A nanobody against a DUF7768 domain-containing protein

The site on this DUF7768 domain-containing protein posed a chemical problem: its helices set greasy and aromatic side chains beside polar and acidic ones. A binder had to cover the former without burying the latter unpartnered. All structures and binding effects described here were computed, not measured in a laboratory.

Target: MKKVYICSPYRPTGQNPEAERKRNVEKAQTACRLAIDAGYLPLAPHLYFTQMLNDDELFERFLGMAYGSLWLDEADEMWVIGTELSDGMKQELEYARKKNIPVTMKKV

Starting nanobody: EVQLVESGGGQVETGGSLRLSCQASGSISKIIFVAWFRQRPGKEREFVATILLGGFWTTYGSSVKGRFTISRDNAKSTVYLQMNSLKPEDTAVYYCYAIRKLRHSWGQGTQVTVSS

Predicted structure:
């Protein structure tokens, strides 16, 4: 079963951070469902590690990013969700290209 | 056990540049990330920049973003902090920091002094 890394935003950037974070989570969940329906194993570190690590605590955020990169190393493909790329998404995309991981842009 | 040794500190005029180095040694095979922190006079230690050693992710504190660049040389087990457009407010002791297997390690610090 092919593994697909879900590259999508998590951290809010606007004035309504709780609503924005909720929408970002829902979009990532929708992308994961699309991956399941297409026969993939979705890898979504920002959905998983943020349940155990406080992304608002600096060191815990860095630890979560480090674990997420290990999951990206295990992926067969990456799906980039949406048209606006956060700084974190841009770095993940660059890393995937450096590792020759195929990248597909997806709308959800 | 990880040993961290900072170097490259010194005195520089406003607008100048310095490059700090952090050499890691000892049991370095599982270091997750390296970061720079600084302690300005009378202030608490604050985050400056970090780089993930398993990837290429970097993050900067808001006061240094656009002026400082963190980078690494894996062959030398060294992380660099290139500091450009220095201001008197950047005067501080700069500390290298690493986590290996959830253990925190700090360097001894290197003094950076930016004169008017």
């Amino acid at each position: 079963m092919k593994k697909v890394y879900i590259c999508s935003p998590y951290r809010p950037t606007g004035q309504n951070p709780e609503a924005e974070r909720k929408r970002n989570v829902e979009k990532a969940q929708t992308a994961c469902r699309l991956a399941i329906d297409a026969g993939y194993l979705p890898l979504a570190p920002h959905l998983y590690f943020t349940q155990m690590l406080n992304d608002d605590e600096l060191f815990e955020r860095f630890l979560g990013m480090a674990y997420g990169s290990l999951w990206l190393d295990e992926a067969d493909e990456m799906w980039v969700i949406g048209t606006e790329l956060s700084d974190g998404m841009k770095q993940e995309l660059e890393y995937a290209r450096k590792k020759n991981i195929p990248v597909t842009m997806k709308k959800v | 056990e990880v040993q961290l040794v900072e170097s490259g500190g010194g005195q520089v005029e406003t607008g100048g540049s310095l490059r700090l180095s952090c050499q890691a040694s000892g049991s370095i095979s599982k270091i997750i990330f390296v970061a720079w922190f600084r302690q300005r006079p009378g202030k608490e230690r604050e985050f400056v920049a970090t780089i993930l050693l398993g990837g290429f992710w970097t993050t900067y504190g808001s006061s240094v973003k656009g002026r400082f660049t963190i980078s690494r040389d894996n062959a030398k087990s060294t992380v660099y902090l290139q500091m450009n457009s220095l201001k008197p407010e950047d005067t501080a002791v700069y500390y290298c920091y690493a986590i290996r297997k959830l253990r925190h390690s700090w360097g001894q610090g290197t003094q950076v002094t930016v004169s008017s």

Numbering runs sequentially along each chain, without an antibody scheme. Every swap was in the binder, and each candidate was built from and compared with the baseline, the best design so far. At the start, binder aromatics gathered around target Phe59 and Phe62, while the CDR2 loop reached target Gln91 and Tyr95.

(1) The first candidate was p.Phe33Tyr/p.Phe56Gly. Phe33, in CDR1, had rested on target Phe59 and Phe62, and Phe56, in CDR2, on target Tyr95. Predicted affinity was lower, and no reliable binding arrangement emerged. Adding a hydroxyl at one aromatic contact while deleting another may have been too much together.

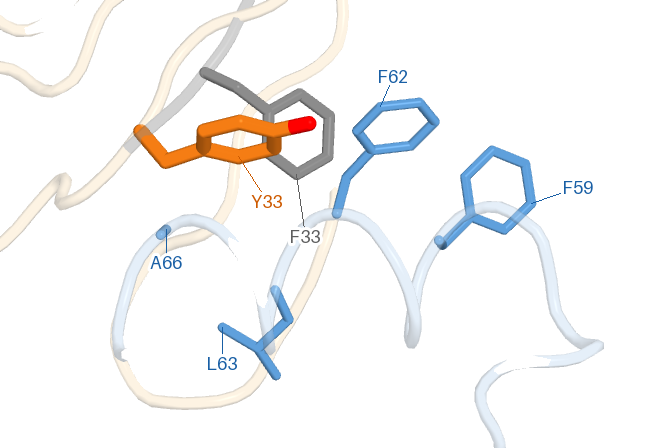
Binder p.Phe33Tyr near target Phe59 and Phe62, with the old side chain gray, the new one orange and target residues blue. These views use one predicted model apiece and draw its polar contacts as dashes; a bond that most other predictions lack is treated as absent in the text.

(2) In p.Phe33Arg/p.Thr50His/p.Thr58Ile, Phe33 and CDR2's Thr50 had both touched target Phe62, while Thr58 had made a backbone hydrogen bond to target Gln91. This gave lower predicted affinity and an uncertain placement. Arginine's charge plausibly suited the greasy patch poorly, though no swap was isolated.

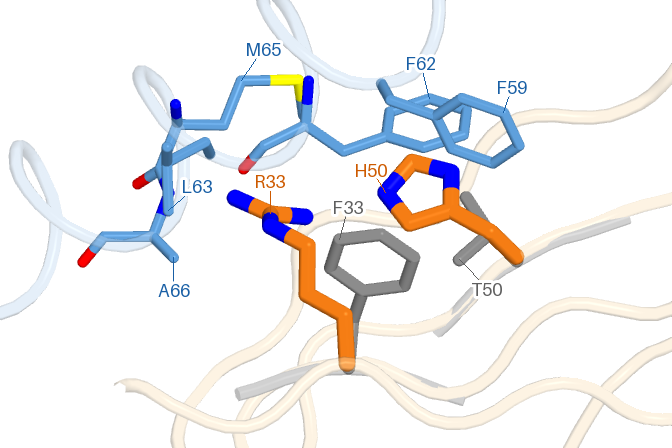
Binder p.Phe33Arg/p.Thr50His, laid onto the earlier pose, near target Phe59, Phe62 and Met65.

(3) Next came p.Phe56Gly/p.Trp57Gly. Beside Phe56 and its contact with target Tyr95, Trp57 had spanned target Met65, Ser69, Gln91 and Glu92. Predicted affinity came out lower, without a dependable model of the complex. Two glycines probably left CDR2 floppier and with little surface to bury.

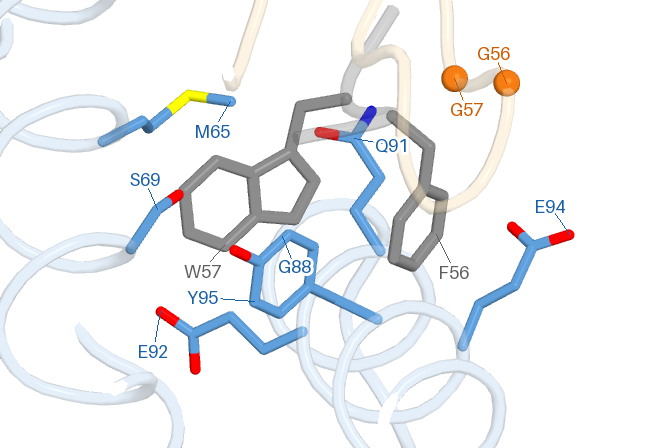
Binder p.Phe56Gly/p.Trp57Gly near target Met65, Gln91 and Tyr95.

(4) The candidate p.Phe33Tyr/p.Phe56Gly/p.Trp57Ser altered the rings that had met target Phe62, Tyr95 and Met65, respectively. The affinity prediction was lower and the docking unresolved. Serine was presumably too small to replace tryptophan's broad face, although the other swaps clouded that reading.

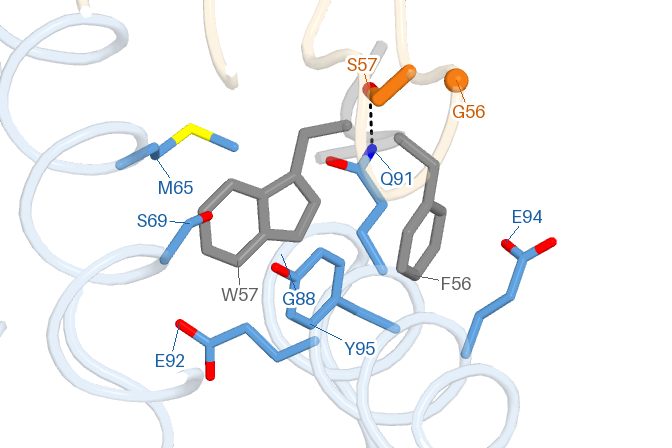
Binder p.Phe56Gly/p.Trp57Ser near target Met65, Glu92 and Tyr95.

(5) With p.Leu52Glu/p.Phe56Tyr, the residues replaced were CDR2's Leu52, which had lain against target Met65 and Ala66, and Phe56, the partner of target Tyr95. Predicted affinity was lower, with no trustworthy pose. Burying a carboxylate against nonpolar side chains seemed a likelier cause than the added hydroxyl.

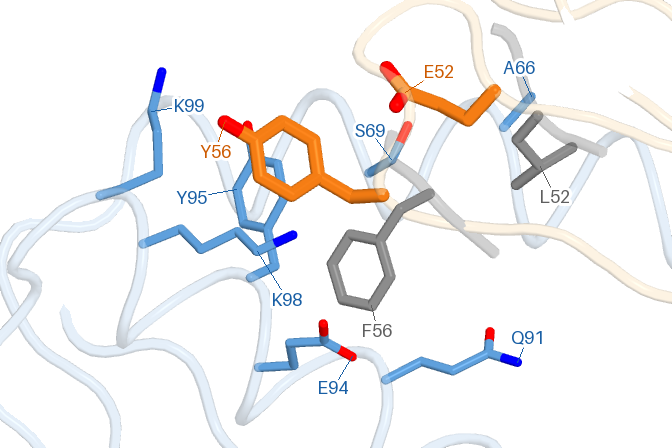
Binder p.Leu52Glu/p.Phe56Tyr near target Ala66 and Tyr95.

(6) Before p.Ile32Leu/p.Leu102Ala/p.His104Glu, CDR1's Ile32 had touched target Ala66. In CDR3, Leu102 had met target Leu63, and His104 had no regular partner. Predicted affinity was about the same, so the baseline stayed. Leu32 grazed target Leu63 and Ala66, neither new CDR3 residue engaged, and binder Phe37 lost target Leu58. The lost contacts apparently mattered little.

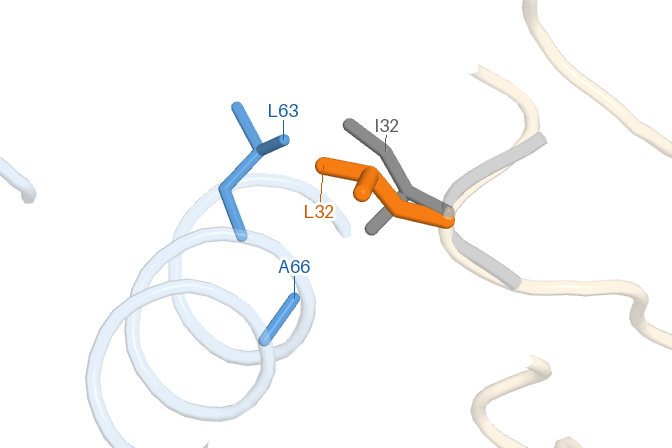
Binder p.Ile32Leu near target Leu63 and Ala66.

(7) The swaps p.Ile32Val/p.Thr50Ile/p.Phe56Leu/p.Thr58Glu replaced residues contacting target Ala66, Phe62, Tyr95 and Gln91, in that order. Lower predicted affinity followed, and the binder could not be placed reliably. Glu58 may have brought negative charge too near the target's acidic residues, but any of the swaps could have contributed.

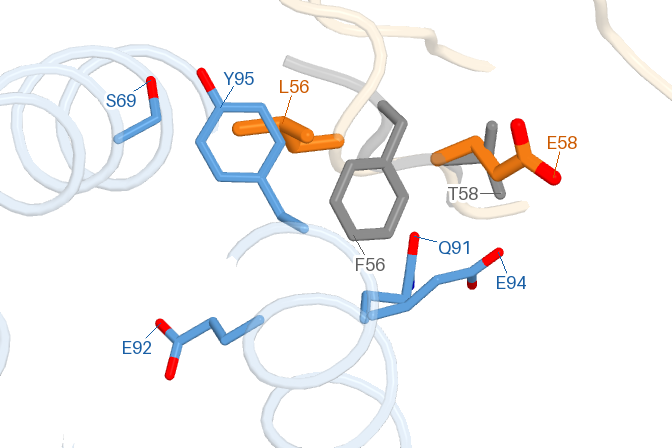
Binder p.Phe56Leu/p.Thr58Glu, laid onto the earlier pose, near target Gln91, Glu92 and Tyr95.

(8) In p.Ile32Leu/p.Phe33Tyr/p.Gly55Ile, Ile32 had met target Ala66, Phe33 had met target Phe59 and Phe62, and CDR2's Gly55 had brushed target Tyr95. Predicted affinity hardly moved. Leu32 reached target Tyr67, Tyr33 kept target Phe62 and hydrogen-bonded to Phe59's backbone, and Ile55 covered target Ser69 and Tyr95. Losses, including binder Lys65's salt bridge to target Asp87, perhaps offset these gains. The starting design remained the baseline.

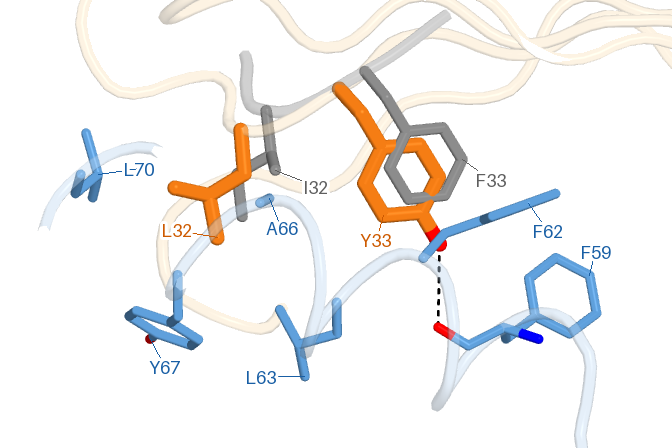
Binder p.Ile32Leu/p.Phe33Tyr near target Phe59, Phe62 and Tyr67.

(9) The pair p.Gly54Arg/p.Trp57Phe changed CDR2's Gly54, which had no lasting contact, and Trp57, which lay across target Met65, Ser69, Gln91 and Glu92. Predicted affinity was higher, and this became the baseline. Arg54 leaned on target Leu70, while Phe57 met target Met65, Gly88, Gln91 and Glu92. Binder Phe56 also gained target Leu72 and Glu92. Arginine's long stem and a smaller ring may together have seated the loop better.

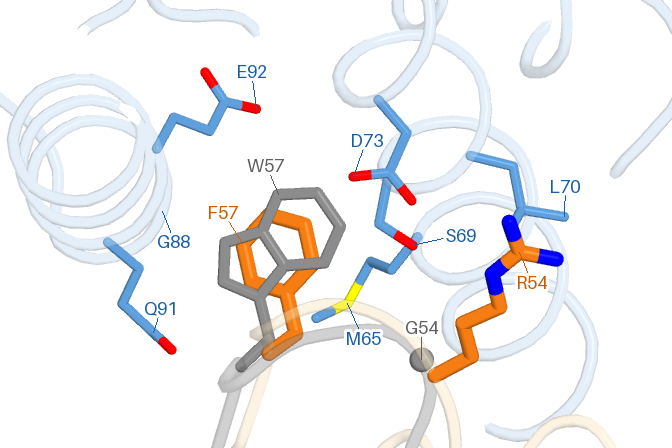
Binder p.Gly54Arg/p.Trp57Phe near target Met65, Leu70 and Gln91.

(10) Then came p.Gly55Arg/p.Phe57Asn. Gly55 had skimmed target Ser69, and Phe57 had covered target Met65, Gly88, Gln91 and Glu92. Predicted affinity was far lower, and no convincing complex formed in the model. Small, polar asparagine probably could not replace the ring, and Arg55 may have added crowding or repulsion beside binder Arg54.

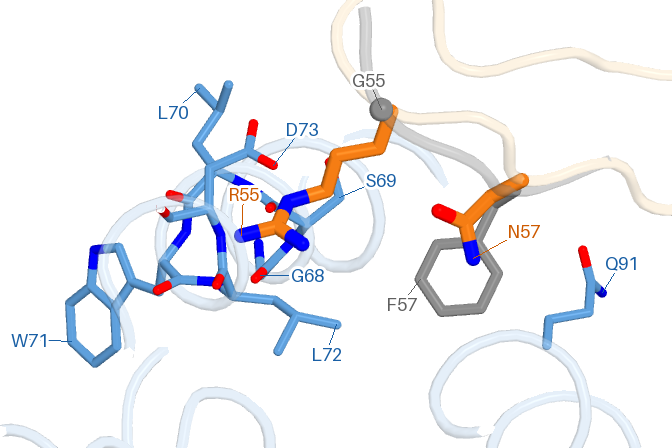
Binder p.Gly55Arg/p.Phe57Asn, laid onto the earlier pose, near target Ser69, Asp73 and Gln91.

(11) For p.Ile32Thr/p.Phe57Trp, the outgoing Ile32 had touched target Ala66 and Tyr67, and Phe57 the surface around target Met65 and Gln91. Predicted affinity was essentially unchanged, as was the baseline. Thr32 disengaged, but binder Ile31 and Phe33 picked up target Ala66. Trp57 kept phenylalanine's partners and hydrogen-bonded to target Met65's backbone, suggesting that either ring could serve.

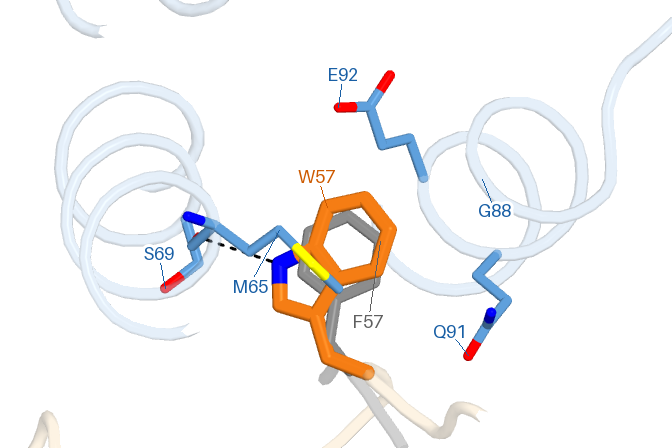
Binder p.Phe57Trp near target Met65, Gln91 and Glu92.

(12) The candidate p.Lys30Ser/p.Ile99Trp changed a CDR1 and a CDR3 residue, neither in steady contact with the target. The result was higher predicted affinity and a new baseline. Ser30 stayed clear, while Trp99 settled on target Leu63, although binder Ile32 lost target Ala66 and Tyr67. The larger ring plausibly extended the hydrophobic interface, but it was never tested alone.

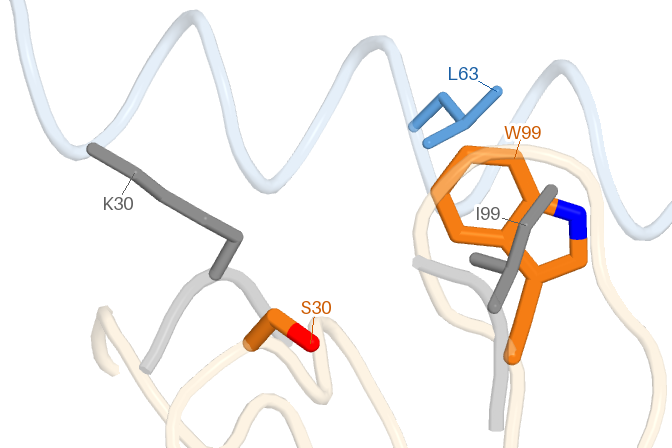
Binder p.Lys30Ser/p.Ile99Trp, with target Leu63.

(13) Ahead of p.Phe56Gly/p.His104Gln, Phe56 had contacted target Ser69, Leu72, Gln91, Glu92 and Tyr95, and His104 had come to touch target Phe59. Predicted affinity stayed level, and the swaps were not kept. Gly56 and Gln104 made only glancing contacts. However, binder Phe57 took over target Tyr95, Arg54 formed a salt bridge with target Asp73, and Thr58 hydrogen-bonded to target Gln91. These neighbours seemed to compensate for the missing ring.

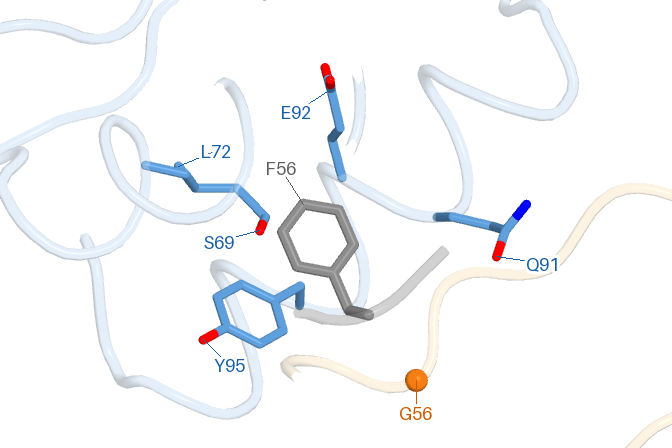
Binder p.Phe56Gly near target Leu72, Gln91 and Tyr95.

(14) In p.Ile28Leu/p.Ile32Leu/p.Gly55Gln, CDR1's Ile28 had no stable partner, while Ile32 and Gly55 had only brushed target Ala66 and Ser69, respectively. Predicted affinity was higher, so all three were carried forward. Leu28 remained unengaged and Leu32 nestled against target Ala66 and Tyr67. Gln55 hydrogen-bonded to target Asp73 and to Ser69's side chain and backbone, and lay against target Tyr95. Binder Arg54 also paired with target Asp73. This polar network was a plausible source of the gain, since an amide can both donate and accept hydrogen bonds.

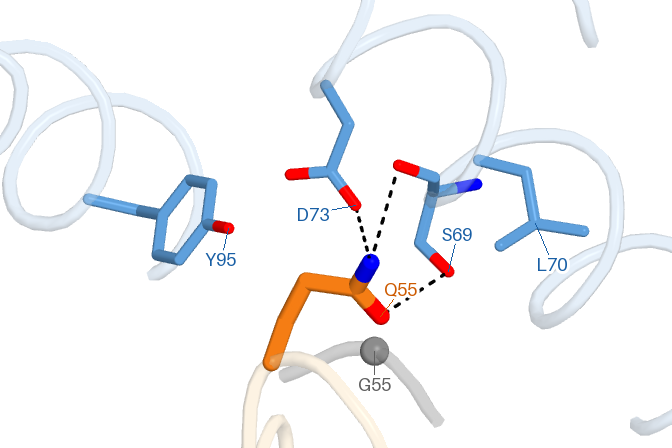
Binder p.Gly55Gln near target Ser69, Asp73 and Tyr95.

(15) The swaps p.Thr50Leu/p.Leu53Ile/p.Phe56Gly/p.Arg103Ser came next. Thr50 had touched target Phe62, Phe56 by now only grazed target Gln91, and Leu53 and Arg103 had no consistent contacts. With higher predicted affinity, this candidate became the baseline. Leu50 reached target Met65 as well as Phe62, Gly56 still skimmed target Gln91, and Ile53 and Ser103 stayed clear. Leucine probably filled the greasy space better, while the ring at 56 had little left to do, though the swaps were not separated.

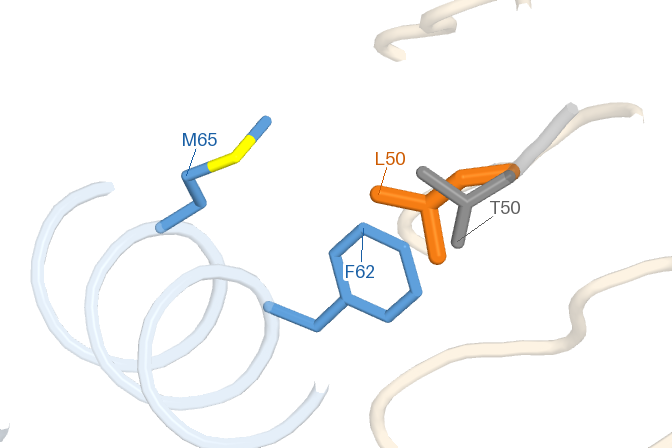
Binder p.Thr50Leu near target Phe62 and Met65.

(16) In p.Phe33Leu/p.Phe57Leu, Phe33 had rested on target Phe62 and Leu63, and Phe57 on target Ser69, Leu72, Gln91, Glu92 and Tyr95. Predicted affinity was lower, and the baseline stood. Leu33 retained only target Phe62 and Leu57 only target Gln91. Leucine is hydrophobic too, so the missing breadth of the flat rings was the likely reason.

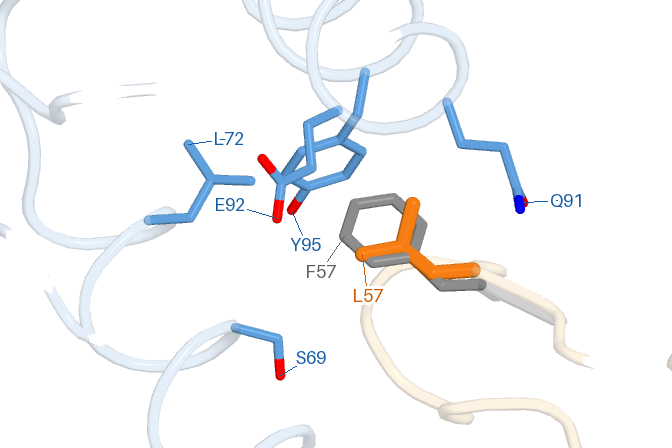
Binder p.Phe57Leu near target Leu72, Gln91 and Tyr95.

The best design overall was candidate 15, which accumulated the swaps of candidates 9, 12, 14 and 15. Its predicted affinity was far higher than the start's, and its interface was modelled with confidence.

Final nanobody: EVQLVESGGGQVETGGSLRLSCQASGSLSSILFVAWFRQRPGKEREFVALILIRQGFTTYGSSVKGRFTISRDNAKSTVYLQMNSLKPEDTAVYYCYAWRKLSHSWGQGTQVTVSS

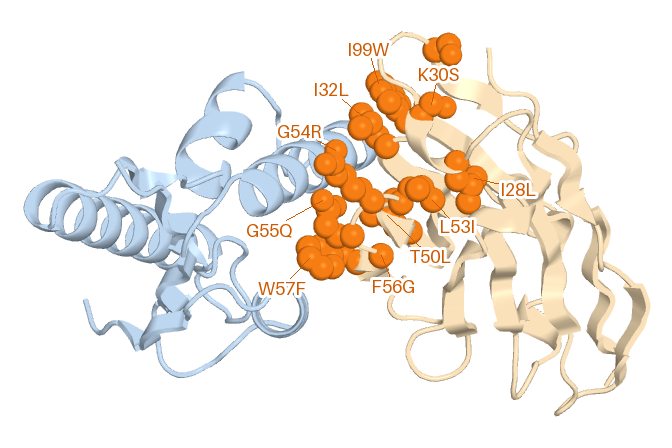
The final complex, with the target pale blue, the binder pale orange and side chains that differ from the start as orange spheres.

For this target, the predictions favored broad nonpolar cover over its Leu58, Phe59, Phe62, Leu63, Met65 and Ala66. The binder supplied it through aromatics at 33, 37, 47, 97, 99 and 106 and leucines at 50 and 52, with Leu32 reaching target Tyr67. A ring at binder position 57, phenylalanine or tryptophan, suited the surface around target Gln91 and Glu92, whereas the ring at 56 became dispensable once its neighbours took over. At the polar edge, the predictions favored binder Arg54 and Gln55 facing target Asp73 and Ser69, alongside Thr58's backbone bond to target Gln91 and Lys65's salt bridge to target Asp87. They disfavored designs with a charge at binder position 33 or 52, or without a ring at 57. Because swaps always came in groups, these preferences remained inferences.